The binder covers a patch of nicotinate ribosyltransferase where a short, partly hydrophobic helix lies beside strands bearing an exposed tryptophan and a loop of polar and aromatic residues.

Target sequence: MSDQVFIGHDYFNAWYVDGALKESAKPDYLNIETLMTVFPDADVYWMDDDMYDELLNGDDYPVDLRDVPLDRMRKIQ

The binder is a nanobody, whose three variable loops are called CDR1, CDR2 and CDR3.

Starting sequence: QVQLVESGGRLVQTGGSLRLSCAASGDIYNILMMGWFRQAPGKEREFVAAIFIRSGIIYYADSVAGRFTISRDNAKNTVALQMNSLKPEDTAIYYCAADVRTRGGPNPLYWGQGTQVTVSS

Modelled complex:
Amino acid sequence: MSDQVFIGHDYFNAWYVDGALKESAKPDYLNIETLMTVFPDADVYWMDDDMYDELLNGDDYPVDLRDVPLDRMRKIQ
Amino acid sequence: QVQLVESGGRLVQTGGSLRLSCAASGDIYNILMMGWFRQAPGKEREFVAAIFIRSGIIYYADSVAGRFTISRDNAKNTVALQMNSLKPEDTAIYYCAADVRTRGGPNPLYWGQGTQVTVSS
């Protein structure tokens, strides 16, 4: 069973599968609520604006989930 | 605005096969995901299968993996669910669902009317 991790923000979401970035997109292209409905066992994290600015600062999500500071994010599922 | 119409539900024997179809119309170019959910009497609606259009990811609930296959036809606005090795516990109303892009942010899924599948002993 593949491990799914979703990271949400008002401007840019990410979908990780088995620790690798599969897709990242604005919420209207990657709908976190849909993903939570399909993957009810997935871990879902949320970035506030300060974390988003600190982590991405206009860049893409890291390819490797190990480079995402999940322990500093709010877990919502 | 997307309209979803399911077809193909009927009575089949245990061990039988059945193919459901879902036709989408309206704002079909903004569909991000098409899938199937089901609801048996007295139970909550549960996920069955989905295909994510942009990524190409196909995902199945554990209860149907290996027995059911979701596919899109060449028109891209129809999705099908091939159901093999049917069991009585597969008896349910099957609903087509779609995730559709909107510029105002995430929206709830769009749902079809449902088609009844009954699997007899």

Numbering is sequential along each chain, not an antibody scheme. All structures and binding effects here are computed by a prediction model, not measured.

At the start, the nanobody's CDR2 covers target W15, K22 and E23 on the strands and reaches L35, V38 and F39 around the helix. CDR1 and CDR3 meet the target loop at D28, Y29 and N31, while CDR3 also touches helix residue T34. Framework residues F37 and F47 rest against target T37 and V38. Below, changed residues always belong to the binder and their contact partners to the target. Each mutant is built from, and compared with, the current lead, initially the starting design.

The first mutant combines I57Y in CDR2 with D99Y and N107H in CDR3. I57 lies against W15 and K22, D99 hydrogen-bonds to N31 and T34, and N107 makes a backbone hydrogen bond to N31. It ranks far lower, and the model cannot place it reliably. Three new rings may crowd the interface, but their effects cannot be separated.

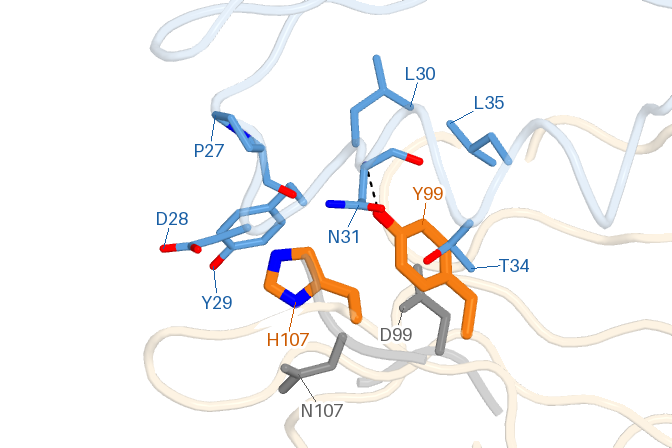
D99Y and N107H near target N31 and T34, with old side chains gray, new ones orange and target residues blue. The close-ups each come from a single predicted structure, whose polar contacts are dashed; only those that persist from model to model count as bonds in the text.

N107Q, on its own, lengthens the amide side chain of the residue bonded to N31. Predicted binding is weaker. No dependable pose emerges, so the contacts offer no explanation.

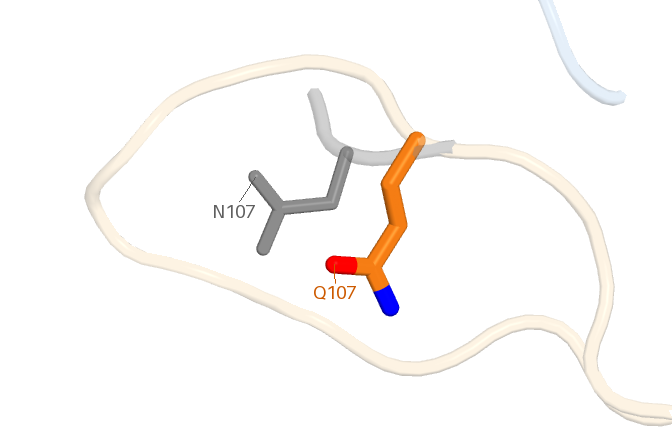
N107Q, with no target residue close enough to be drawn.

Next come I57V, P106I and N107D. They shorten the side chain against W15 and K22, replace a CDR3 proline that grazes N31, and put a charge on N31's hydrogen-bond partner. By the model, this mutant is much less likely to bind. Its placement is uncertain; lost hydrophobic contact, a looser loop or the new charge could each contribute.

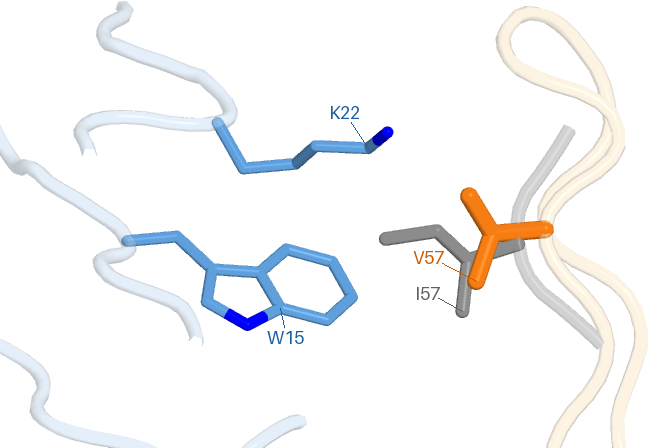
I57V laid onto the earlier design's pose, beside target W15 and K22.

M33F puts a ring on a CDR1 residue that only brushes T34. The change is computed to be strongly unfavorable, and no trustworthy complex results. A rigid ring may fit beside the helix less easily than flexible methionine.

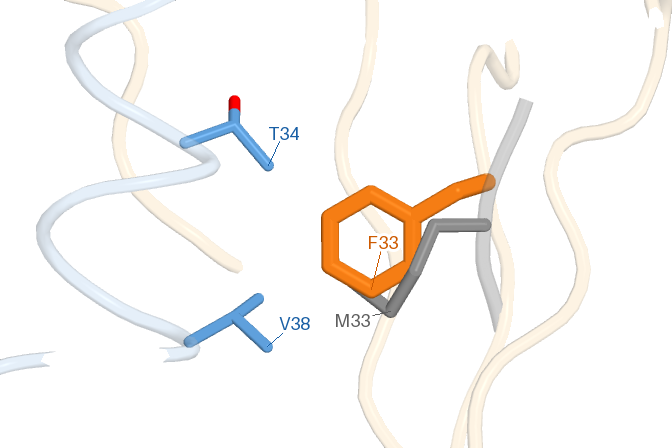
M33F with target T34 and V38.

S55P and Y59R in CDR2 are tried together with N107Q. S55 has only glancing contact with W15 and E23, Y59 leans on F39, and N107 bonds to N31. The mutant ranks higher and becomes the current lead, carrying all three changes forward. P55 sits against W15, K22 and E23. R59 touches M1, V38 and F39 and hydrogen-bonds to the V38 backbone, while Q107 has no steady partner. Binder M33 and F52 also settle onto T34, and A50 onto V38, although R54 leaves Y29. Proline may stiffen CDR2, and arginine suits the free backbone carbonyls typical of a helix end, but this mutant isolates neither effect.

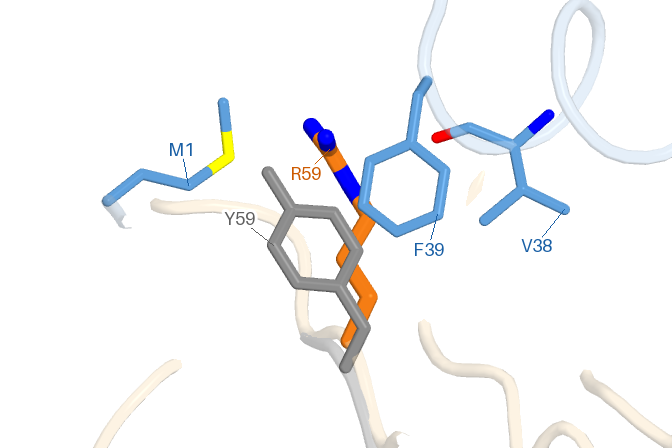
Y59R with target M1, V38 and F39.

N30D, M33F and P106L alter residues that skim Y29, rest on T34 and skim D28, respectively. The result is expected to be a weaker binder. D30 makes no lasting contact, F33 reaches T34 and V38, and L106 meets P27 and D28, while binder A50 loses V38. The ring may intrude on close packing at the helix, consistent with M33F alone, though the other changes could matter too.

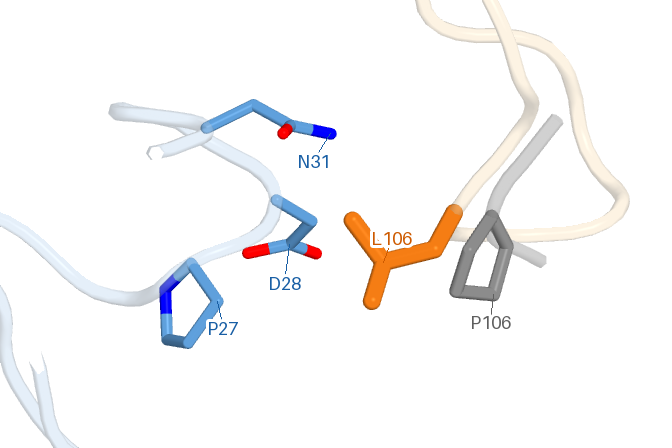
P106L with target P27, D28 and N31.

L32F enlarges the CDR1 residue against Y29, and F52H alters the CDR2 ring nestled among W15, T34, L35, V38 and F39. Predicted binding is much weaker, with no reliable arrangement of the two chains. Polar histidine probably suits that greasy hollow poorly, although L32F may share the responsibility.

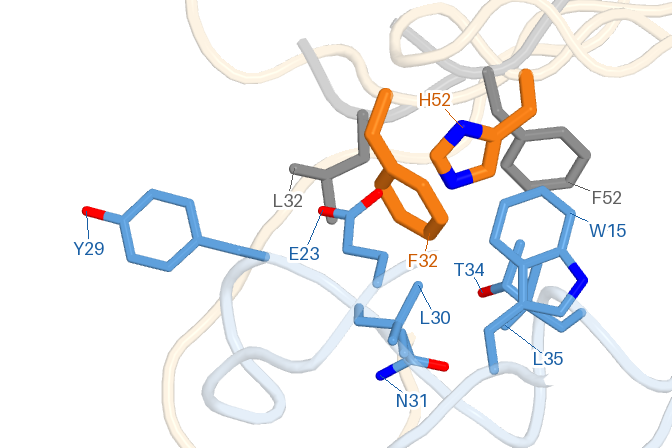
F52H and L32F with target residues including W15, Y29, T34 and L35.

F52A removes the same ring, while R59Y restores tyrosine where arginine meets M1, V38 and F39. This pair ranks far lower, and the model finds no convincing pose. An emptied hollow and a lost backbone bond are both plausible causes.

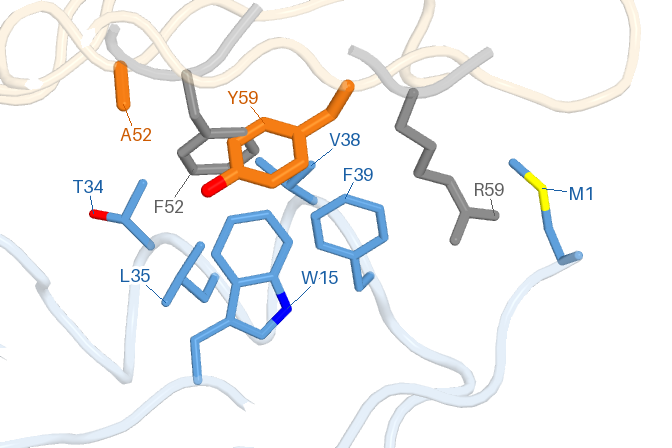
R59Y and F52A with target M1, W15, T34, L35, V38 and F39.

In CDR1, N30D is now paired with L32N; the old asparagine grazes Y29 and the leucine lies against it. The model makes this mutant more likely to bind, and it takes over as the current lead. D30 has no steady partner, whereas N32 keeps the Y29 contact and adds a hydrogen bond to the D28 backbone. A small amide seems well matched to this loop's exposed backbone, though an indirect contribution from D30 remains possible.

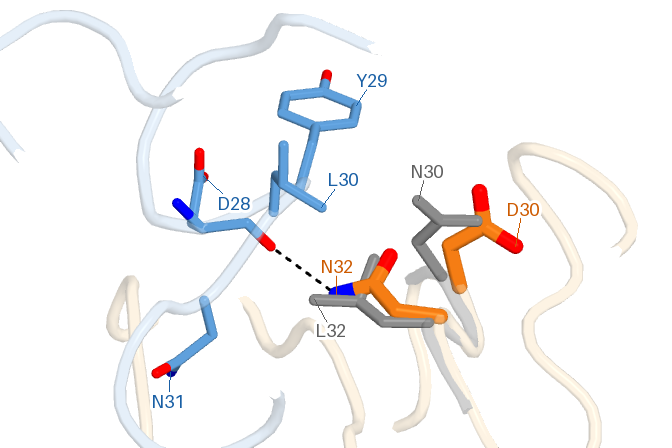
L32N and N30D beside target D28, Y29, L30 and N31.

I57M and R59M place methionines in CDR2, where isoleucine touches W15 and K22 and arginine bonds to V38 and touches F39. Together they are computed to be unfavorable. M57 keeps only W15, and M59 only F39. Binder F37 gains V38, but M33, A50 and F52 lose helix contacts. Methionine cannot replace arginine's hydrogen bond, which may help seat the binder on the helix.

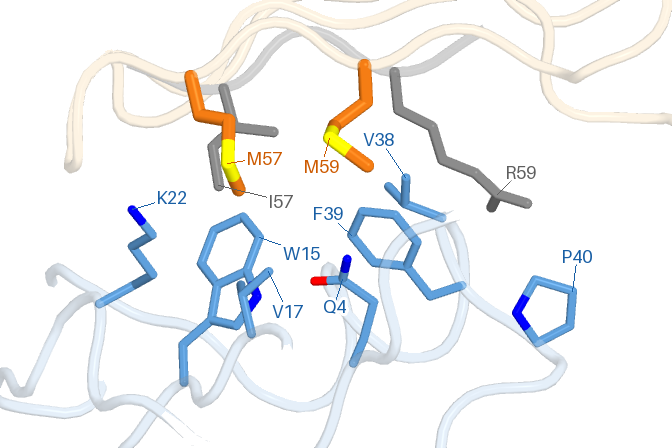
R59M and I57M with target residues including W15, K22, V38 and F39.

I31P changes a CDR1 residue with no steady target contact. Predicted binding is stronger, so the proline joins the current lead. P31 has no partner either, but its neighbor N32 trades the D28 backbone bond for hydrogen bonding to Y29, and binder R54 regains Y29. Meanwhile binder I57 loses K22, and R101 loses its hydrogen bond to Y29. Proline restricts the backbone, so the benefit probably comes from shaping CDR1.

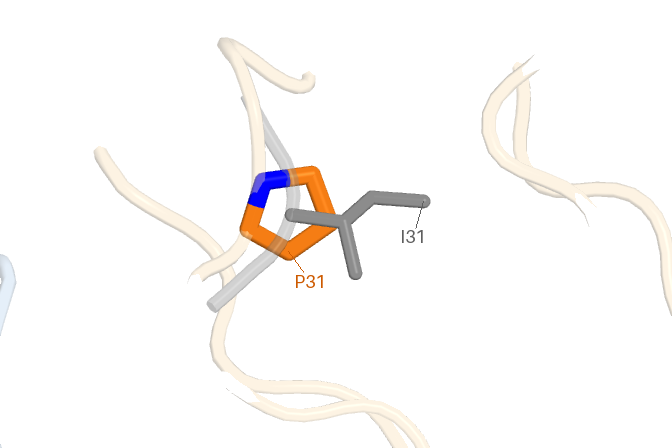
I31P, with no target residue near enough to appear.

R59F, made alone, substitutes a ring for the arginine that touches M1, V38 and F39 and bonds to the V38 backbone. It is expected to be a much weaker binder. F59 contacts Q4, W15 and F39, and binder F37 and W111 pick up V38 and T37. However, the backbone bond is gone, A50 leaves V38 and F52 leaves T34. New hydrophobic contacts apparently cannot compensate for that anchor.

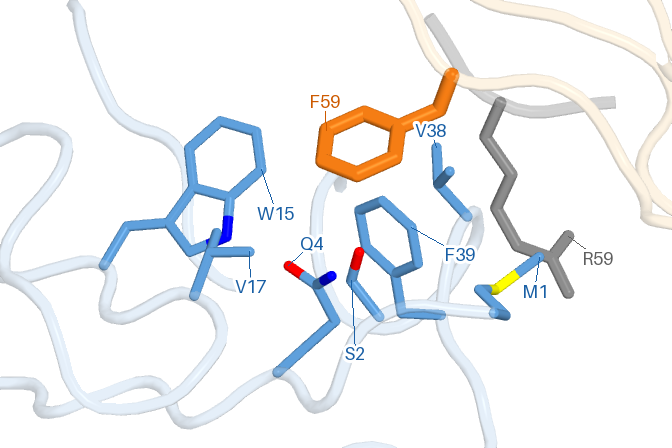
R59F with target residues including M1, Q4, W15, V38 and F39.

F52L, I57G and Q107H arrive together. F52 fills the hollow between W15 and the helix, I57 touches W15, and Q107 by now has a backbone bond to N31. The mutant ranks far lower. H107 preserves that bond, but L52 reaches only V38 and F39, and G57 has no stable contact. Binder N32 also shifts its hydrogen bonding from Y29 back to D28. Uncovering W15 is a likely cost.

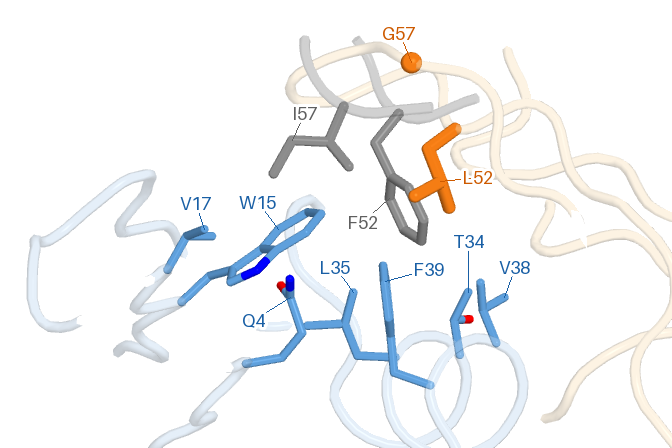
F52L and I57G with target residues including W15, T34, L35, V38 and F39.

F52P replaces the ring in the hollow, and R101I replaces the CDR3 arginine that lies along D28 and Y29 and forms a salt bridge with D28. By the model, binding becomes far less likely, and the pose is unresolved. Proline cannot match the ring's reach and isoleucine cannot pair with a charge, so either loss could be responsible.

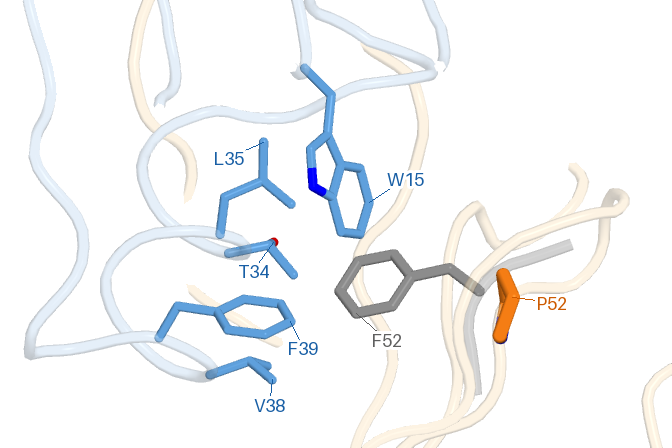
F52P laid onto the earlier design's pose, with target W15, T34, L35, V38 and F39.

P55R exchanges the proline against W15, K22 and E23 for a long, positive side chain. Predicted binding is far weaker. R55 retains only E23, while binder R54 loses its packing against E23 and F52 loses T34. Although an acidic neighbor might seem to invite arginine, compact contact with W15 and a constrained CDR2 appear to matter more.

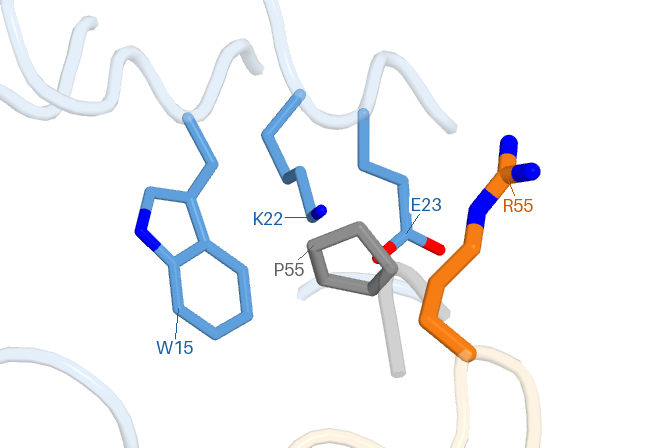
P55R with target W15, K22 and E23.

N32D, R54N and L109Q span all three loops. N32 hydrogen-bonds to Y29, R54 touches Y29 and forms a salt bridge with E23, and L109 lies against T34 and T37. The combination is computed to be highly unfavorable, and the model cannot settle on a placement. It adds negative charge near D28, removes a positive partner for E23 and makes a helix contact polar; any of these might hurt.

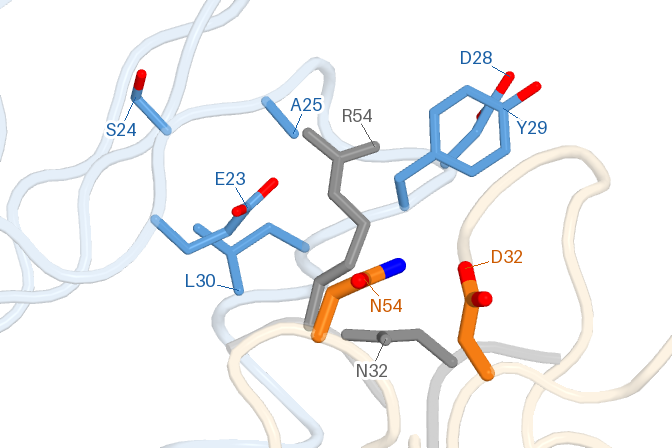
R54N and N32D with target residues including E23, D28 and Y29.

R59Y, this time alone, returns the starting tyrosine to the position contacting M1, V38 and F39. It ranks much lower. Y59 hydrogen-bonds to Q4 and touches W15 and F39, but lacks the V38 backbone bond. As with methionine and phenylalanine here, binder A50 loses V38 and F52 loses T34. This supports a real contribution from Y59R to the earlier predicted gain.

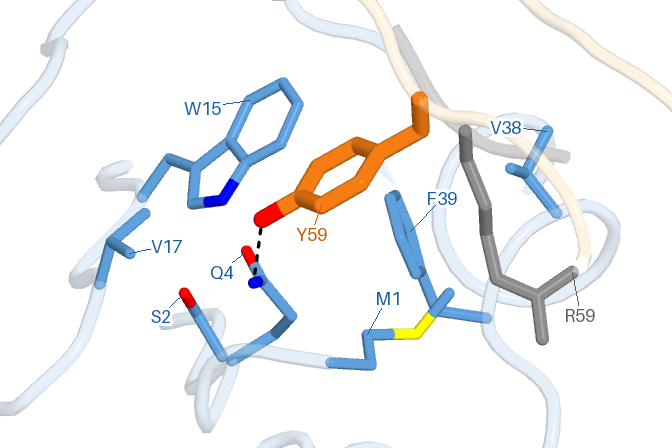
R59Y with target residues including M1, Q4, W15, V38 and F39.

F52L and P55M change the ring in the hollow and the proline against W15, K22 and E23. The model expects a far weaker binder. L52 keeps W15, V38 and F39 but misses T34 and L35, while M55 touches W15, E23 and L30. Binder N32 again swaps its Y29 hydrogen bonds for the D28 backbone. Hydrophobicity alone seems insufficient, and side-chain shape probably counts as well.

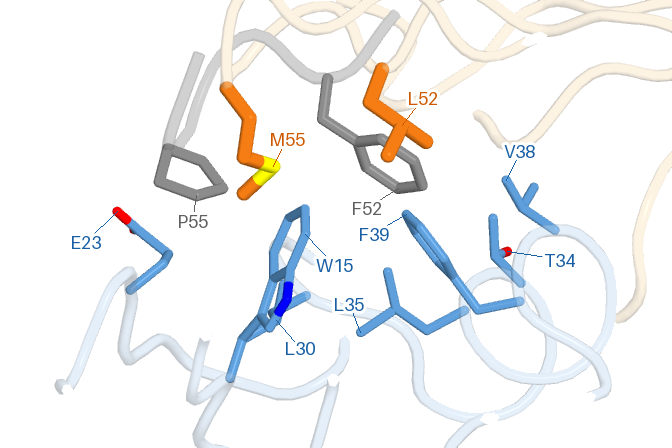
F52L and P55M with target residues including W15, E23, L30, T34 and L35.

L109F enlarges the CDR3 leucine resting on T34 and T37. Predicted binding is weaker. F109 keeps both partners, but binder P106 loses P27, Q107 loses its N31 bond, and N32 loses a hydrogen bond to Y29. The extra bulk may nudge CDR3 away from the target loop.

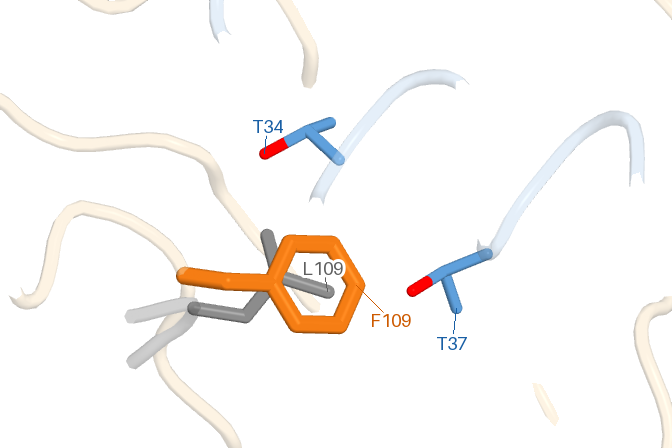
L109F with target T34 and T37.

The best design overall is the lead established by I31P, which carries N30D, I31P, L32N, S55P, Y59R and N107Q. It ranks far higher than the start, though its predicted interface is only moderately confident.

Final sequence: QVQLVESGGRLVQTGGSLRLSCAASGDIYDPNMMGWFRQAPGKEREFVAAIFIRPGIIRYADSVAGRFTISRDNAKNTVALQMNSLKPEDTAIYYCAADVRTRGGPQPLYWGQGTQVTVSS

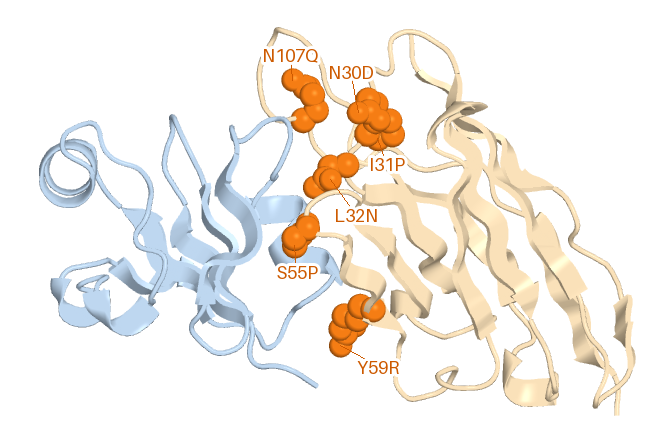
The whole final complex, with the target pale blue, the binder pale orange and side chains that differ from the start as orange spheres.

Against this target, the predictions favor a CDR2 with phenylalanine at 52 filling the hollow between target W15 and the helix, proline at 55 against W15, and arginine at 59 bonding to the target's V38 backbone. Single changes support positions 55 and 59 directly, whereas F52 was only ever replaced alongside other residues. In CDR1, they favor proline at 31, probably for loop shape, and, less certainly, asparagine at 32 to bond with target Y29. Binder R54 and R101, paired with target E23 and D28, and I57 against W15 look worth keeping, although none was tested alone. The predictions argue against phenylalanine at binder 33 or 109 beside the helix, aromatic residues at 59, and arginine at 55. They reward a close fit and well-placed hydrogen bonds more than added bulk.